A glutamine on a helix near the target's C-terminus stood out in the binding site, since the starting antibody both packed against it and hydrogen-bonded to it. The target was an ATPase AAA-type core domain-containing protein from Pseudomonas, possibly a single domain of it, and the binder was an antibody Fv. Every structure and effect reported here came from computational prediction, not measurement.

Target sequence: MTIPTPRSCLVHGPQGCGKTTNSKAIAKALGLAHVLDSWTPGQATPLLNTLVLTNAFEPNWHFKGRVLSFDQAMQLVDQQVAQP

Starting Fv: VH: EVQLVQSGAEVKKPGSSVKVSCKASGGTSNVYTVSWVRQAPGQGLEWMGGILTFVGSVNYAQKFQGRVTITADESTSTAYMELSSLRSEDTAVYYCARQDLLSKNNYPSWGQGTLVTVSS VL: NFMLTQPHSVSESPGKTVTISCTRSSGSITSLAVYWYQQRPGSAPTTVIYRNSNRPSGVPDRFSGSIDSSSNSASLTISGLKTEDEADYYCQSFDDTNRTEVFGGGTKLTVL

A model of the two together, with the target as the first chain:
Amino acid sequence: MTIPTPRSCLVHGPQGCGKTTNSKAIAKALGLAHVLDSWTPGQATPLLNTLVLTNAFEPNWHFKGRVLSFDQAMQLVDQQVAQP
Amino acid sequence: EVQLVQSGAEVKKPGSSVKVSCKASGGTSNVYTVSWVRQAPGQGLEWMGGILTFVGSVNYAQKFQGRVTITADESTSTAYMELSSLRSEDTAVYYCARQDLLSKNNYPSWGQGTLVTVSS
Amino acid sequence: NFMLTQPHSVSESPGKTVTISCTRSSGSITSLAVYWYQQRPGSAPTTVIYRNSNRPSGVPDRFSGSIDSSSNSASLTISGLKTEDEADYYCQSFDDTNRTEVFGGGTKLTVL
């Protein structure tokens, strides 16, 4: 019995916004096992199980709308963490 | 805001499978979870598993691992839970609960429940 | 895996205040969010508290949620009790190690 492998998600934001620092938390919130940091258009695009981090603004057709801004990704992270 | 309507009650024989649907209307986000929770007669709520539909990541309670399959169809806004190898102990009301994760009011909305009766 | 333990039942008179506890057996109650659900007889659950202390629209402000790290517990407090509050109440949190949800055993509230 196998659990289906989740599809990859692209997270974008400007350089220095905190994508790398928060990458493990974001991947955990999405249930993704791998992180590909500093992705740019033209690199190989992992289709499965990967949080892809980029400074690029253009949508990538391979992600088919599975695209979050860094602020949206952090909103997912913050929803599971209790606030004092 | 989000309304969840589940499929109707079912009577099943031991050893068979059941597939319960949960159709949503009024959702504002494509980033949401659907959890499946059951309640046997006179008992409490028991989590079975859930799906984050955005990427299709699925998690199951260990008790149901191998018997439960949770899927979603985004084009119809419908989630499904299939439970196989049914036994009398699986007689319960099965609920879906949906939580839109990017909305300001990101709390679960619950379906009306689906009674599944497993009788010999 | 951890458990959330609730009292089996509580009772109190109309107009009074009741508190329902939800104690986490291992790991900290503060690590992940706590939700509370109300289930009236014959009905589906409804959310009355989310993310520890927030109320959905339409839930009266006499319902409140809190966290006590010293007792490793969450609490649902209902003031100004009404007979319509008679229901079962469940707490729920998350186990992020196993990526599962954990429900408390439920508390039957009787309004005398």
């Amino acid at each position: 019995m196998t659990i289906p492998t989740p599809r990859s998600c692209l997270v974008h934001g400007p350089q220095g916004c905190g994508k790398t620092t928060n990458s493990k938390a974001i991947a955990k919130a999405l249930g993704l096992a791998h992180v590909l940091d500093s992705w740019t258009p033209g690199q190989a695009t992992p289709l499965l199980n990967t949080l892809v981090l980029t400074n690029a603004f253009e949508p990538n057709w391979h992600f088919k709308g599975r695209v979050l801004s860094f602020d949206q990704a952090m909103q997912l992270v913050d929803q599971q963490v209790a606030q004092p | 805001e989000v309304q969840l309507v589940q499929s109707g009650a079912e009577v099943k024989k031991p050893g068979s499978s059941v597939k319960v649907s949960c159709k949503a209307s009024g959702g504002t986000s494509n980033v949401y979870t659907v959890s499946w929770v059951r309640q046997a007669p006179g008992q409490g709520l028991e989590w079975m598993g859930g799906i984050l539909t955005f990427v299709g990541s699925v998690n199951y309670a260990q008790k149901f691992q191998g018997r439960v399959t949770i899927t979603a169809d985004e084009s119809t806004s419908t989630a499904y839970m299939e439970l196989s190898s049914l036994r009398s102990e699986d007689t319960a009301v099965y609920y879906c609960a949906r939580q839109d994760l990017l909305s300001k009011n990101n709390y679960p909305s619950w379906g009306q429940g689906t009674l599944v009766t497993v009788s010999s | 895996n951890f458990m959330l333990t609730q009292p089996h039942s509580v009772s109190e008179s109309p107009g009074k205040t009741v508190t329902i506890s939800c104690t986490r057996s291992s790991g900290s109650i503060t690590s992940l969010a706590v939700y509370w659900y109300q289930q009236r007889p014959g009905s589906a659950p409804t959310t009355v508290i989310y993310r520890n202390s927030n109320r959905p629209s339409g839930v009266p402000d006499r319902f409140s949620g809190s966290i006590d790290s010293s007792s490793n517990s969450a609490s649902l407090t209902i003031s100004g009790l009404k007979t319509e509050d008679e229901a079962d109440y469940y707490c729920q949190s998350f186990d992020d190690t196993n990526r599962t949800e954990v429900f408390g055993g439920g508390t039957k509230l009787t309004v005398l």

Heavy- and light-chain residues carry the prefixes H: and L:, and target residues carry none. Numbering is sequential along each chain and follows no antibody scheme.

In the starting model, CDR-H3 met that glutamine, Q79, and laid H:L101 and H:L102 along its helix, while CDR-L1 touched Q80. CDR-H2 covered a second patch, with H:L52 against L30 and H:F54 against C9, R66 and L68.

## Design 1: L:A33Y

Tyrosine replaced L:A33 in CDR-L1, whose backbone was hydrogen-bonded to that of Q80. The modelled interaction got stronger, and this design became the running best. The tyrosine kept that bond, lay along Q79 to A82 and hydrogen-bonded to the V81 backbone, while L:S31 gained a main-chain bond with A82. The ring probably covered surface at the helix end that a methyl group could not reach.

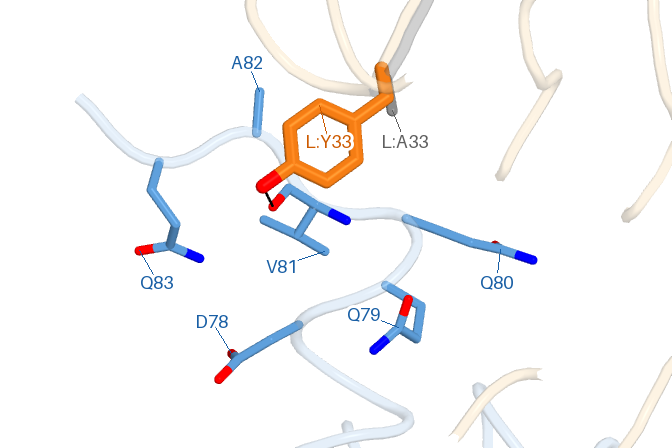
L:A33Y beside D78 to Q83, with the old side chain in gray, the new one in orange and target residues in blue. Dashes in these pictures mark polar contacts in a single prediction; some don't hold up in repeat predictions, and the text doesn't count them.

## Design 2: L:R99Q

L:R99 in CDR-L3, which hydrogen-bonded to the backbone of helical K28, was changed to glutamine. This was expected to reduce affinity sharply, so arginine stayed. The variant could not be placed reliably on the target. Arginine's reach or charge may have mattered.

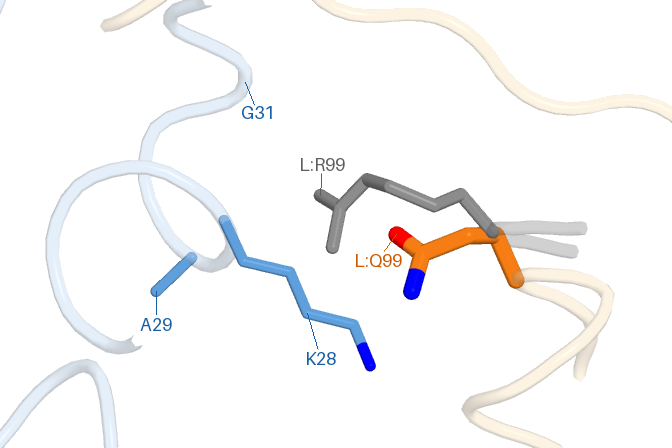
L:R99Q with K28, A29 and G31.

## Design 3: L:D96E

In the same loop, L:D96 rested against K28 and formed a salt bridge with it. Lengthening it to glutamate left predicted affinity about the same, and aspartate was retained. Glutamate still touched K28 but lacked the salt bridge, suggesting that this ion pair contributed little.

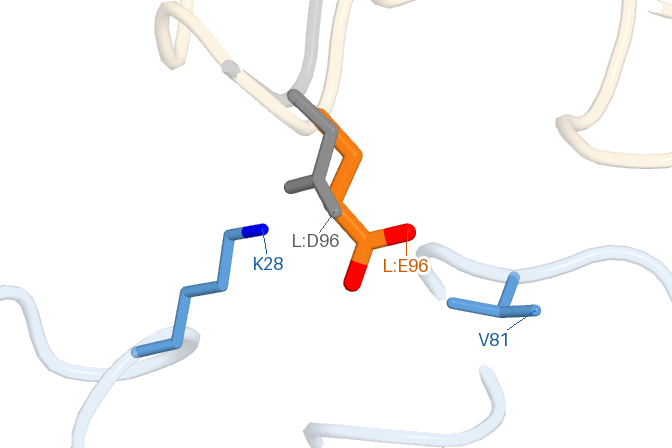
L:D96E with K28 and V81.

## Design 4: H:V55M

Methionine replaced H:V55, a CDR-H2 residue that sat against P6 and shared a main-chain hydrogen bond with R7. The modelled interaction became far weaker, and the replacement was dropped. No dependable binding geometry emerged, although a long, flexible side chain may have been a poor substitute for compact valine.

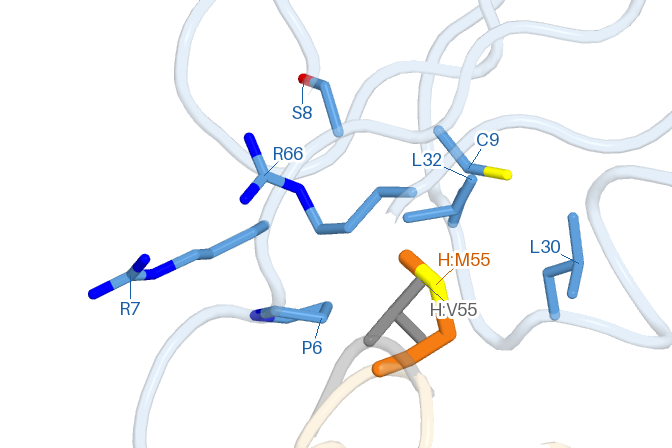
H:V55M with P6 to C9, L30, L32 and R66.

## Design 5: H:V55A

The same valine, beside P6 and R7, was shortened to alanine. A large loss of affinity was predicted, and the running best stood. Alanine preserved the bond to R7 but no longer reached P6, which implied that the backbone bond needed support from side-chain packing.

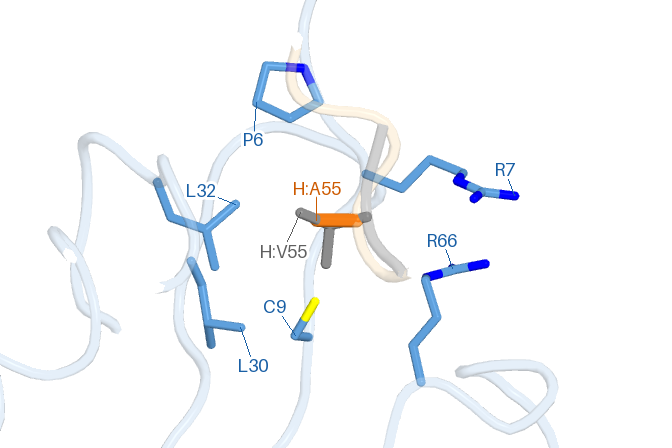
H:V55A with P6, R7, C9, L30, L32 and R66.

## Design 6: L:R99L

Leucine took the place of L:R99, the hydrogen-bond partner of the K28 backbone. The modelled interaction weakened greatly, and arginine was kept. The variant's position on the target was uncertain. Like glutamine, leucine lacks the long, charged donor that may have secured this contact.

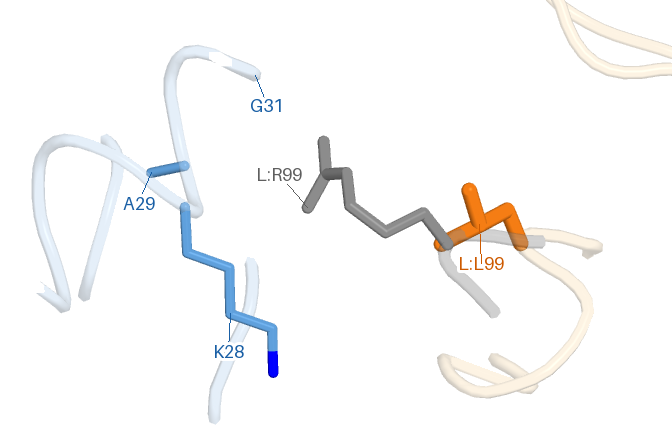
L:R99L with K28, A29 and G31.

## Design 7: H:V55L

H:V55, in contact with P6 and R7, was exchanged for leucine, which is one carbon larger. The replacement was expected to reduce affinity severely and was not kept. There was no trustworthy complex to inspect, but the result suggested that size and branching mattered beyond hydrophobicity alone.

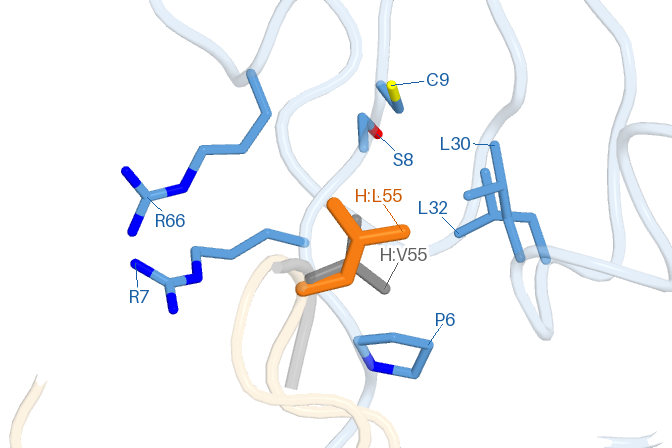
H:V55L with P6 to C9, L30, L32 and R66.

## Design 8: H:G56Y

Tyrosine replaced the neighbouring H:G56, which only grazed P6 and R7. This was expected to enhance affinity, and it joined L:A33Y in the running best. The ring lay against R7, plausibly because an aromatic face suits arginine's long chain and flat, charged tip.

Other contacts rearranged and may have contributed. H:V58 met P4, L:R99 met G31, and L:Y33 bonded to the D78 backbone. Meanwhile, H:V55 and H:S57 drew away from P6, and H:S57 lost its bond to the L30 backbone.

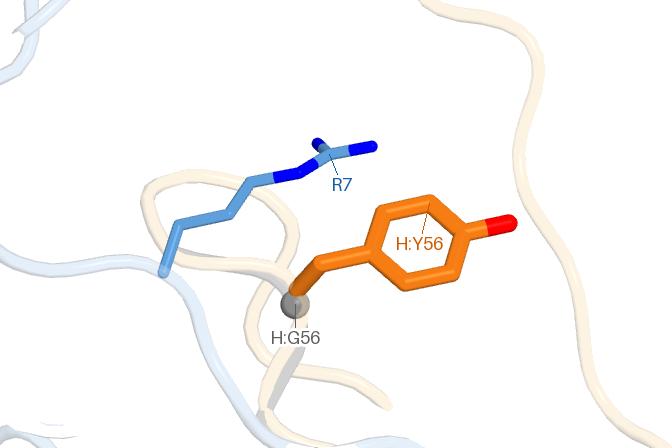
H:G56Y with R7.

## Design 9: L:T100A

L:T100 in CDR-L3 had no consistent contact with the target and was trimmed to alanine. The modelled interaction was essentially unchanged, so threonine remained. Alanine also stayed clear of the target, and shifts elsewhere, such as H:Y56 reaching P4 and L:R99 leaving G31, had no evident net effect.

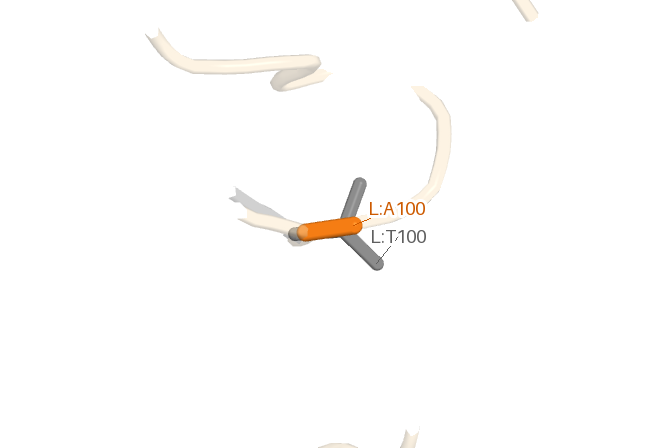
L:T100A, with no target residue near enough to draw.

## Design 10: H:S103M

In CDR-H3, methionine replaced H:S103, which lightly brushed Q79. Predicted affinity held about level, and the running best was retained. Methionine found no lasting partner, so its added length apparently went unused. H:Y56 gained contact with P4 and L:Y33 a main-chain bond with Q80, without clear benefit.

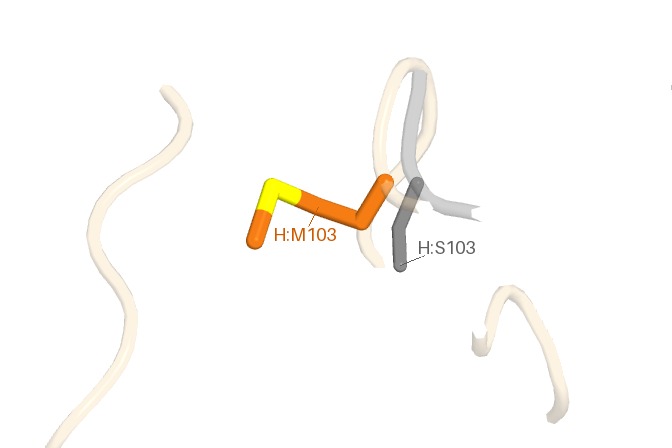
H:S103M, with no target residue within drawing range.

## Design 11: H:V55D

H:V55, now resting on L32 and still bonded to R7, was changed to aspartate. The modelled interaction got much weaker, and valine stayed. No reliable arrangement of the complex was obtained. Burying a carboxylate beside a leucine would probably have been costly.

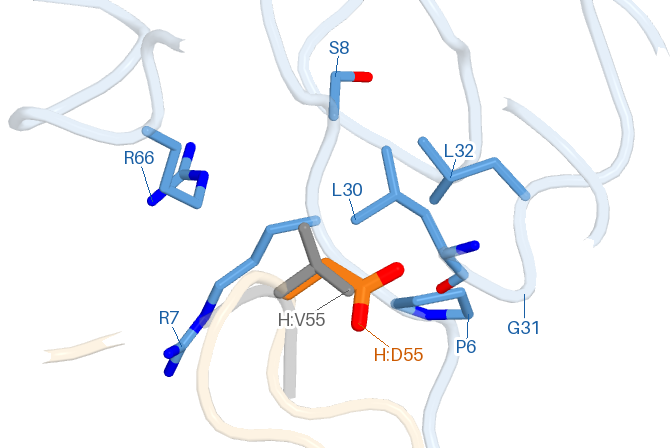
H:V55D laid onto the earlier design's pose, with P6 to S8, L30 to L32 and R66.

## Design 12: L:Y33A

L:Y33, which covered Q79 to A82 and bonded to the D78 backbone, was returned to alanine. This was expected to reduce affinity greatly, and tyrosine was kept. Alanine engaged only Q80, through packing and a main-chain bond. L:L32 also lost V81, H:F54 lost C9 and H:Y56 lost R7, suggesting that the tyrosine helped to seat both chains.

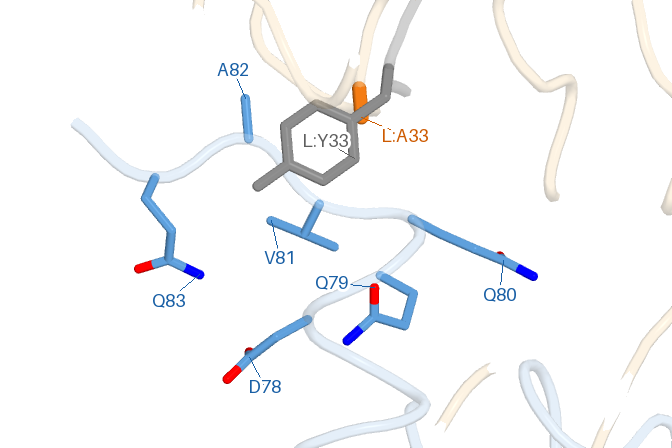
L:Y33A with D78 to Q83.

## Design 13: L:R99L

Leucine again replaced L:R99, which in the presence of H:Y56 touched G31 as well as bonding to the K28 backbone. The modelled interaction got weaker, though less drastically than in design 6, and arginine remained. Leucine held no persistent contact, consistent with a need for arginine's length and hydrogen bonding.

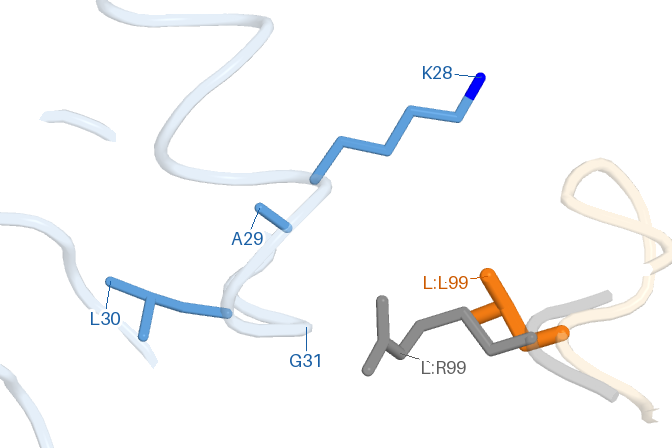
L:R99L with K28 to G31.

## Design 14: H:V55W

Tryptophan was substituted for H:V55 at its contact with R7 and L32. Predicted affinity fell steeply, and the design was set aside. The Fv shifted, with tryptophan bonding to the A29 backbone and touching L30, L76, V81 and P84. Although H:F54 and H:Y56 made new contacts with R66, H:L52 lost L30, H:V58 lost P4 and H:Y60 lost I3. The bulky ring apparently fitted only at the expense of the surrounding interface.

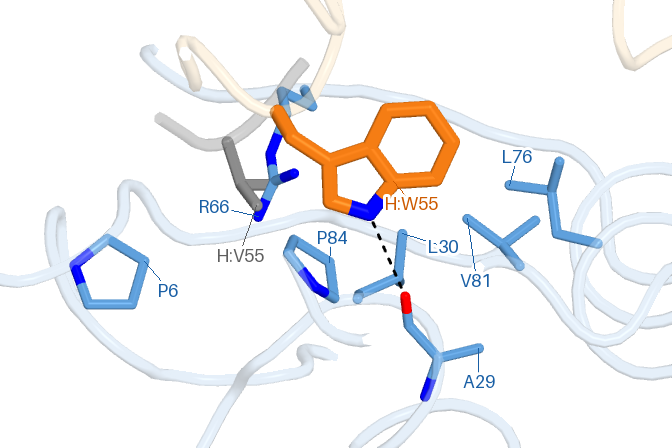
H:V55W with P6, A29, L30, R66, L76, V81 and P84.

## Design 15: H:S57I

H:S57 in CDR-H2, by now only skimming P6, L30 and G31, became isoleucine. The modelled interaction was far weaker, so serine was retained. Isoleucine pressed against P6 and G31, but H:V58 parted from P4 and L:R99 from G31. The extra bulk may have held these partners apart.

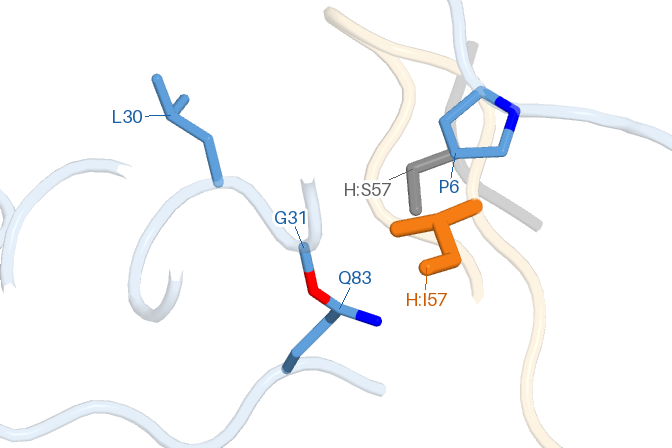
H:S57I with P6, L30, G31 and Q83.

## Design 16: H:S103T

Threonine replaced H:S103 at its glancing contact with Q79. The replacement was expected to enhance affinity and was carried forward. The backbones of H:T103 and H:L102 both gained hydrogen bonds to Q79. Because these involved the main chain, and unbranched methionine had made no difference, threonine's β-branch may have acted by shaping the loop.

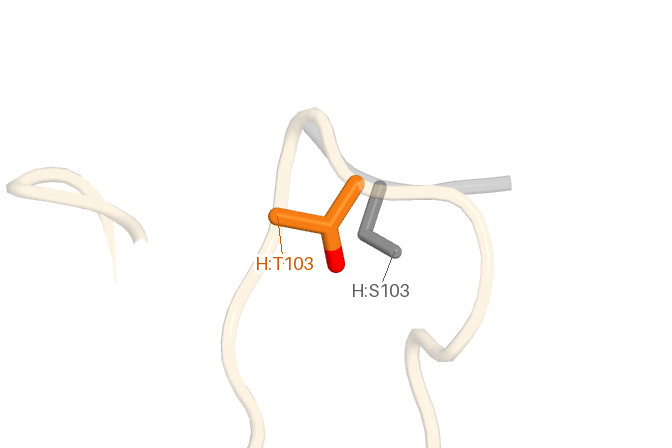
H:S103T, with no target residue close enough to be drawn.

## What the predictions favored

Design 16 was the best overall. It combined L:A33Y, H:G56Y and H:S103T in a confidently predicted interface, and its modelled interaction was far stronger than that of the starting Fv.

Final Fv: VH: EVQLVQSGAEVKKPGSSVKVSCKASGGTSNVYTVSWVRQAPGQGLEWMGGILTFVYSVNYAQKFQGRVTITADESTSTAYMELSSLRSEDTAVYYCARQDLLTKNNYPSWGQGTLVTVSS VL: NFMLTQPHSVSESPGKTVTISCTRSSGSITSLYVYWYQQRPGSAPTTVIYRNSNRPSGVPDRFSGSIDSSSNSASLTISGLKTEDEADYYCQSFDDTNRTEVFGGGTKLTVL

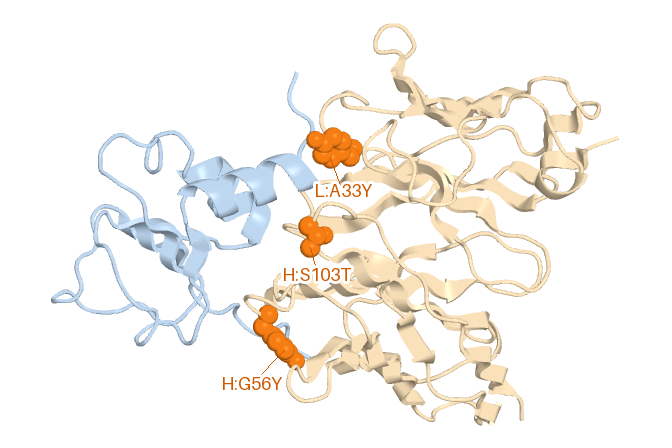
The whole final complex, with the target in pale blue, the binder in pale orange and side chains that differ from the start as orange spheres.

Along the Q79 helix, the predictions favored tyrosine at L:33 to cover the helix end, and threonine at H:103, with the CDR-H3 backbone bonding to Q79. On the other patch they favored compact, β-branched valine at H:55 against L30 and L32, tyrosine at H:56 against R7, small serine at H:57, and arginine at L:99 reaching the K28 backbone. H:L52, H:F54, H:L101 and H:L102 supplied hydrophobic packing, although none was varied.

The replacements tried at L:96 and L:100 were tolerated without gain. The predictions argued against making H:55 smaller, larger or charged, adding bulk at H:57, removing the ring at L:33, or putting a shorter, neutral side chain at L:99.